Minibinder variants against a cyanobacterial DUF1257 protein

The target was a DUF1257 domain-containing protein from Cyanophyceae. Its site consisted mainly of a long helix and a neighboring strand.

Target sequence: MSHLSILPTVLRDAEALAATLASLDLPWRWGGELVGFAGERQAVTLQLQLKDGQGLGWAAMDDGSLALVGDLQRLSRNTALQRLLGRITRAYAARAALEEARLAVPTASIELRV

Starting 66-residue minibinder: DIEAFARFLERDFGANARIARRLLRELLARIDDEEGTAIVRESARLKDGLEIEVRRERRPRVRRRQ

The binder's first helix lay along the target's, with binder Phe13 among target Val10, Leu11, Thr89, Tyr92 and Ala93. The binder's second strand paired with the backbone of target Ser109, Glu111 and Arg113. All structures and outcomes here were computed, and none was tested experimentally. Each variant was built on and compared with the reference, meaning the best design up to that point.

1. Arg55Lys left the modelled interaction about the same and was not kept. Both residues hydrogen-bonded to target Ser109 through the backbone, a bond that needs no particular side chain. Lysine also rested against Ser109, and binder Glu51 gained a salt bridge to target Arg113, without evident benefit.

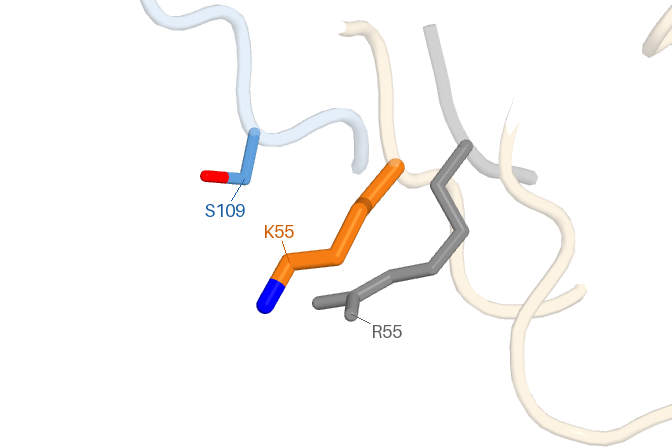
Arg55Lys beside target Ser109, with the old side chain in gray, the new one in orange and the target in blue. These views use one predicted model apiece and draw its polar contacts as dashes; the discussion ignores those that don't recur across predictions.

2. Gly49Thr was computed to be unfavorable. The glycine, at the start of the binder's second strand, had only grazed target Arg113 and Val114, and the variant could not be placed reliably. Glycine tolerates backbone angles that threonine resists, so it may have supported the turn into this strand.

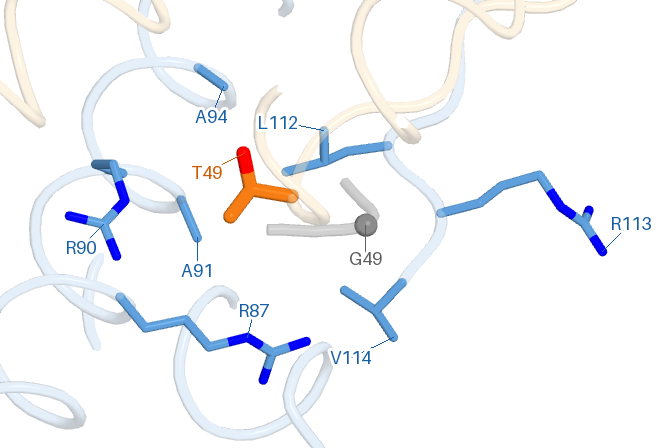
Gly49Thr overlaid on the reference pose, near target Arg90, Ala91, Arg113 and Val114.

3. Asn16Gln was expected to enhance affinity greatly and became the reference. In the binder's first helix, asparagine had touched target Arg90 and hydrogen-bonded to its backbone. Glutamine gave up that bond but lay against both Arg90 and Ala93, while binder Ala20 lost contact with target Ala94. The longer side chain probably fitted the target helix better.

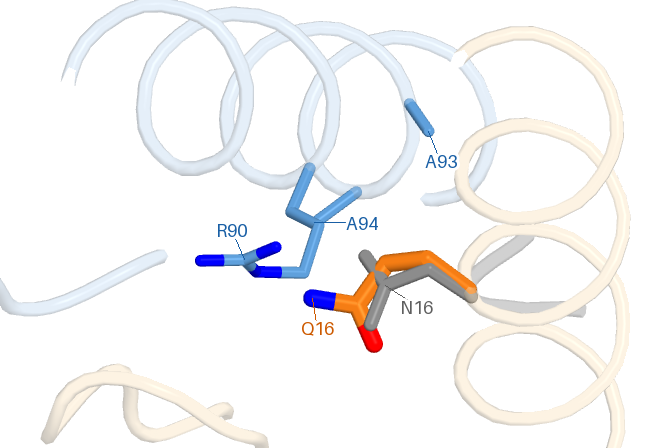
Asn16Gln with target Arg90, Ala93 and Ala94.

4. Arg21Phe was strongly disfavored by the calculation. Farther along the same binder helix, arginine had formed a salt bridge with target Glu100. Phenylalanine touched target Ala97 and Glu100, but a neutral ring was apparently a poor substitute for the charge pair.

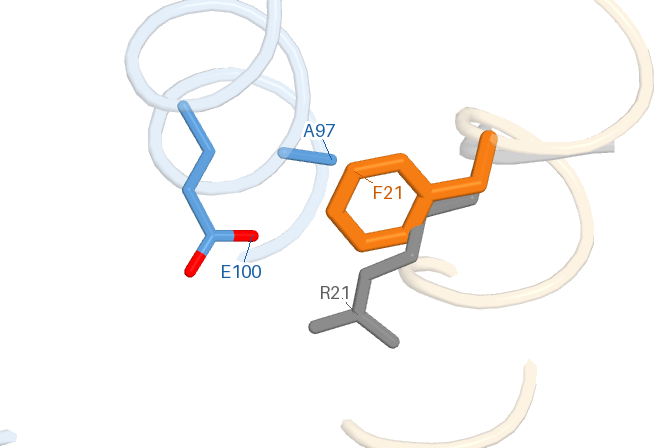
Arg21Phe facing target Ala97 and Glu100.

5. With Gly49Tyr, the modelled interaction got much weaker. Glycine's marginal contact with target Arg113 and Val114 gave way to an uncertain binding position. As with threonine, this suggested a need for a small or flexible residue.

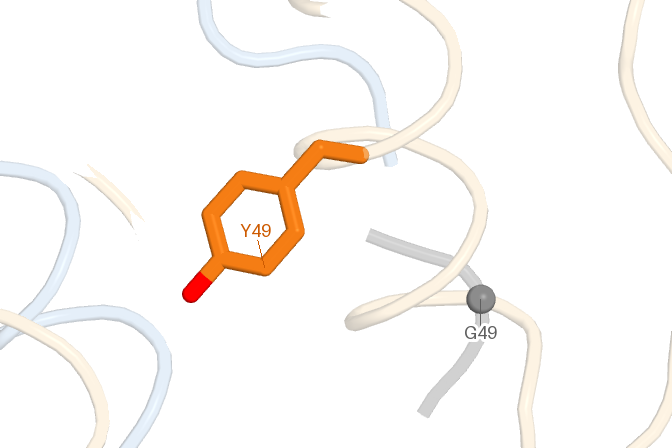
Gly49Tyr overlaid on the reference pose, with no target residue near enough to draw.

6. Gln16Glu was computed to be roughly neutral, so glutamine stayed. Glutamate retained the contacts with target Arg90 and Ala93, and binder Ala20 again met target Ala94. Since the two side chains are similar in size, reach seemed to matter more here than charge.

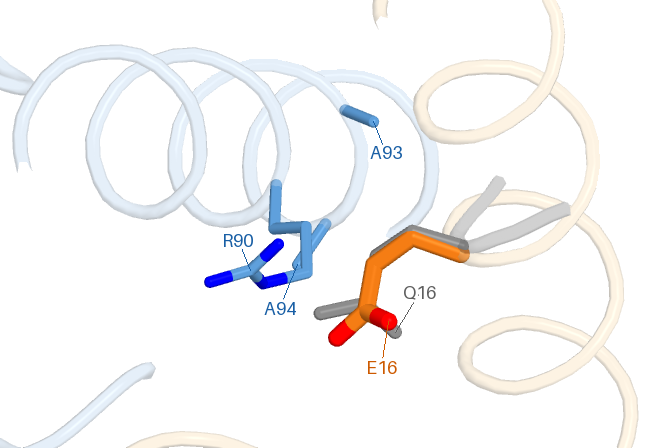
Gln16Glu alongside target Arg90, Ala93 and Ala94.

7. Glu10His made the design less likely to bind, by the model. Either residue in this helix position touched target Val10, and binder Ala20 and Leu24 gained contacts with target Ala94 and Ala97, respectively. The contacts did not explain the decline.

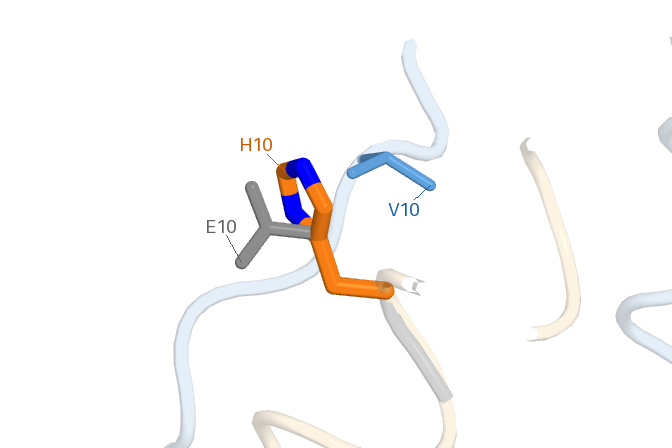
Glu10His next to target Val10.

8. Leu46Val/Arg55Asp was expected to reduce affinity sharply. Leu46, in the binder's first strand, had been in marginal contact with target Ala94 and Leu112, while Arg55 had paired with the backbone of target Ser109. No dependable arrangement emerged for the variant. Aspartate's poor fit to strands or valine's smaller bulk could have been responsible, but neither edit was tried alone.

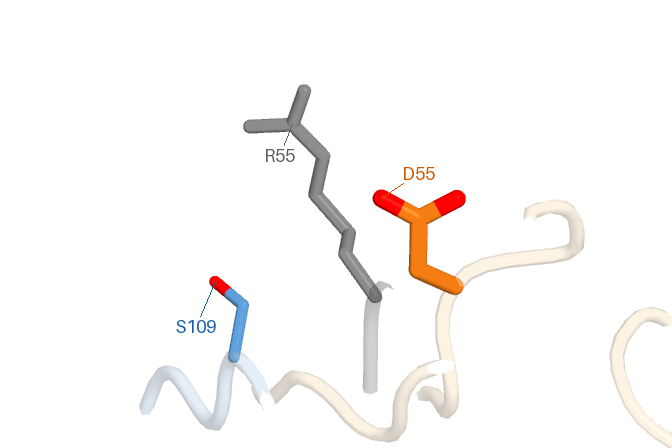
The Arg55Asp edit of the pair, with target Ser109.

9. Leu46Tyr was computed to be highly unfavorable. Leucine had only brushed target Ala94 and Leu112, yet with tyrosine the binder's placement became uncertain. The larger ring may have disturbed the binder's own fold.

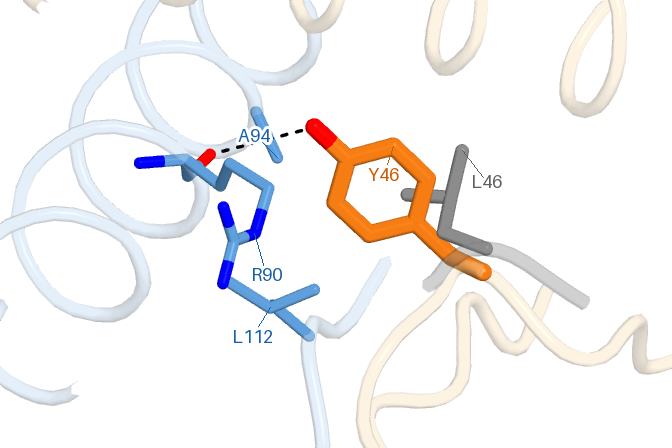
Leu46Tyr near target Arg90, Ala94 and Leu112.

10. Thr37Pro/Glu53Leu was favored by the calculation, and both edits entered the reference. Binder loop position 37 had no lasting target contact before or after. Leu53 preserved the backbone bond to target Glu111 and replaced a salt bridge to target Arg113 with packing, while binder Leu24 traded target Ile110 for Ala97. Proline may have stiffened the loop, or leucine may have suited the nonpolar stem of Arg113; their contributions were not separated.

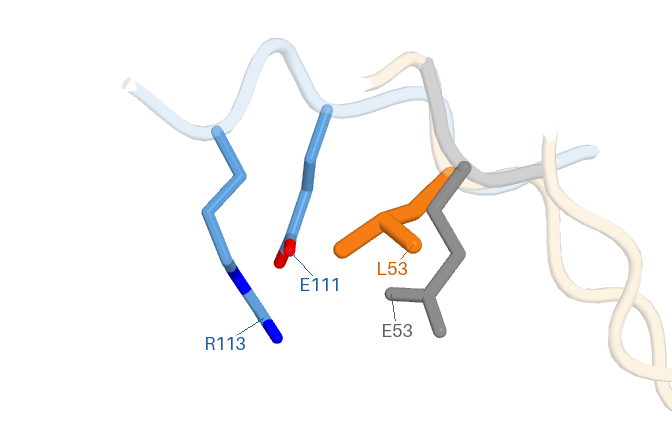
The Glu53Leu edit of the pair, with target Glu111 and Arg113.

11. Asp12Phe/Phe13Asp greatly weakened the modelled interaction. Binder Asp12 had formed a salt bridge with target Arg90, and Phe13 had occupied the largely nonpolar patch around target Leu11 and Tyr92. The variant had no well-defined binding position. Putting a charge into that patch was the likelier cause, though the pair left this unproven.

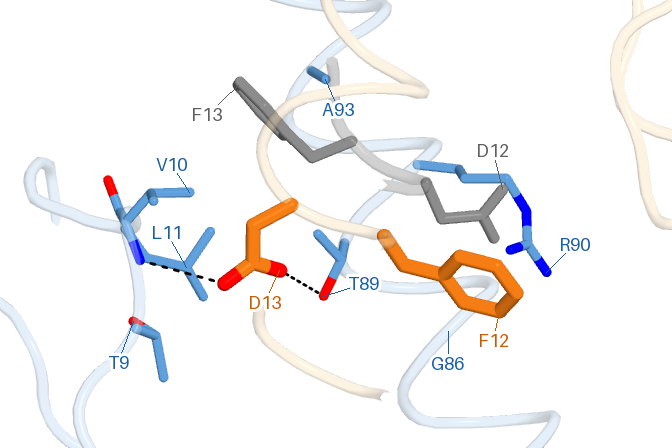
Asp12Phe/Phe13Asp among target Val10, Leu11, Thr89, Arg90 and Ala93.

12. The Ile2Leu/Ile52Glu variant was far less likely to bind, by the model. Binder Ile2 had met target Leu72 and Leu75 from the helix tip, and Ile52 had met target Leu98 from the second strand. The new complex was too uncertain to assign contacts. A carboxylate facing leucine seemed more disruptive than a swap of isomers, but neither edit was isolated.

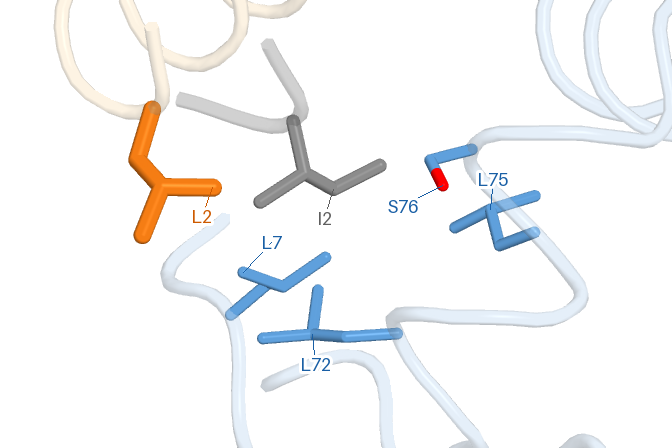
The Ile2Leu edit overlaid on the reference pose, with target Leu7, Leu72, Leu75 and Ser76.

13. Asp12Ser was expected to enhance affinity and was carried forward. Serine only skimmed target Arg90, giving up aspartate's salt bridge, and binder Ile2 lost contact with target Leu75. These losses did not account for the gain, but they suggested that this salt bridge was dispensable.

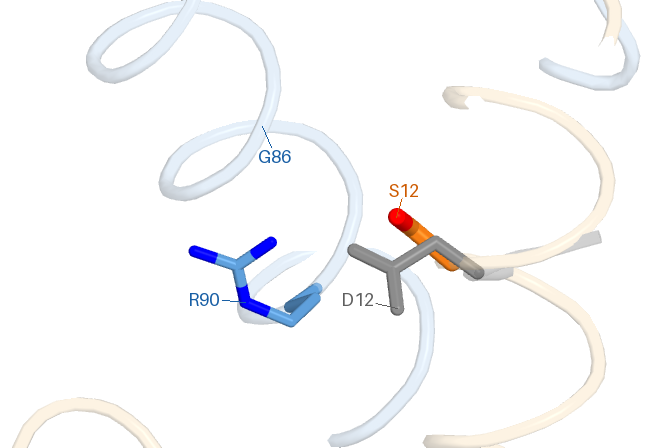
Asp12Ser beside target Gly86 and Arg90.

14. Arg21Ala was heavily disfavored by the calculation. Alanine could not replace the salt bridge to target Glu100, and the binder was no longer placed with certainty. Together with the phenylalanine variant, this pointed to a need for a long, positive side chain.

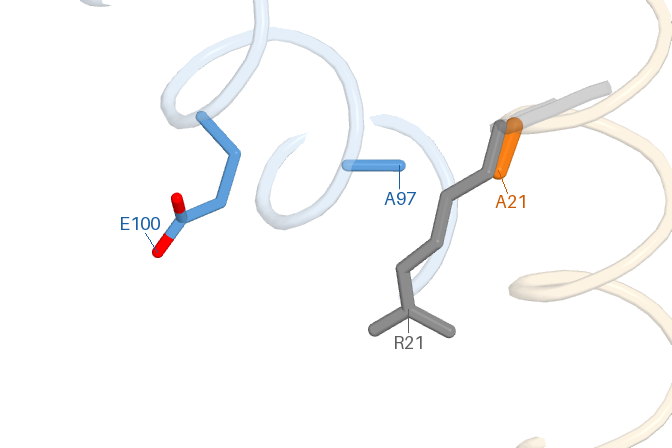
Arg21Ala opposite target Ala97 and Glu100.

15. Ile2Val left the expected affinity essentially unchanged and was not adopted. Valine reached target Leu7 and Leu72 as isoleucine had, so a slightly smaller branched side chain appeared sufficient at the helix tip.

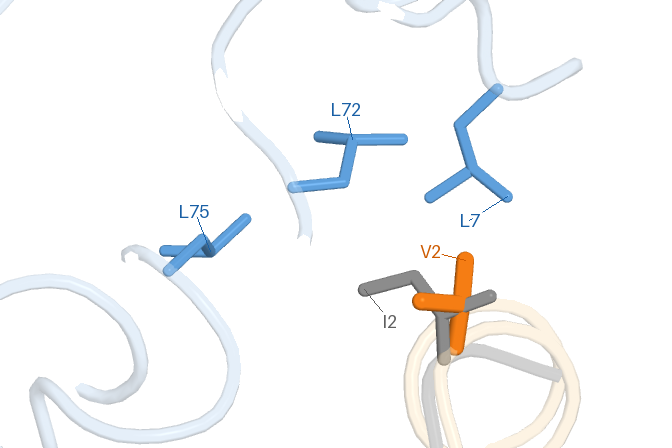
Ile2Val with target Leu7, Leu72 and Leu75.

16. Ala17Ile was neither favored nor disfavored by the calculation, and alanine remained. Alanine had sat at the fringe of target Ala93 and Ala97, whereas isoleucine pressed against Ala93. Along the same helix, binder Phe5, Phe8 and Ser12 gained contacts with target Leu7, Gly86 and Arg90, respectively. However, binder Ile2 lost target Leu7, and Phe13 lost target Leu11 and Thr89, so the changes may have cancelled.

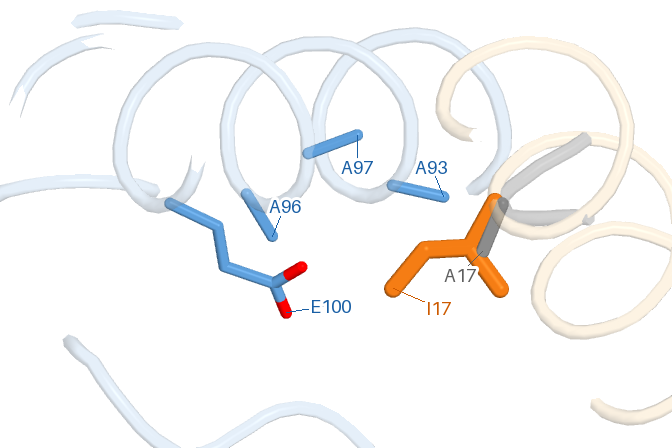
Ala17Ile near target Ala93, Ala96, Ala97 and Glu100.

The best design overall carried Asp12Ser/Asn16Gln/Thr37Pro/Glu53Leu. It was computed to be far more favorable than the start, and its interface was predicted with confidence.

Final sequence: DIEAFARFLERSFGAQARIARRLLRELLARIDDEEGPAIVRESARLKDGLEILVRRERRPRVRRRQ

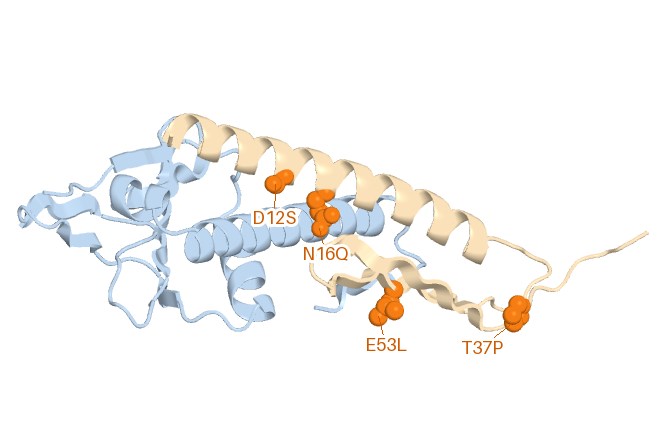
The final complex, with the target in pale blue, the binder in pale orange and the Asp12Ser/Asn16Gln/Thr37Pro/Glu53Leu side chains as orange spheres.

For this target, the predictions favored a helix with a nonpolar face beside a strand paired with the target's backbone. On the helix, binder Phe13 occupied the patch at target Leu11 and Tyr92, with Phe5, Leu9, Leu24 and Leu28 extending the contact and isoleucine or valine serving at position 2. Position 16 did best with glutamine or glutamate reaching target Arg90 and Ala93, and position 21 with arginine facing target Glu100. Serine was preferred to aspartate at position 12.

On the strand, binder Leu50, Ile52 and Val54 supplied nonpolar contacts, while positions 51, 53 and 55 made the backbone bonds. Leu53 was favored in combination with loop Pro37, and arginine or lysine suited position 55. The predictions argued against removing binder Arg21, enlarging Gly49, or placing tyrosine at 46 or histidine at 10. On the less certain evidence of paired edits, they also disfavored acidic side chains at binder positions 13, 52 and 55.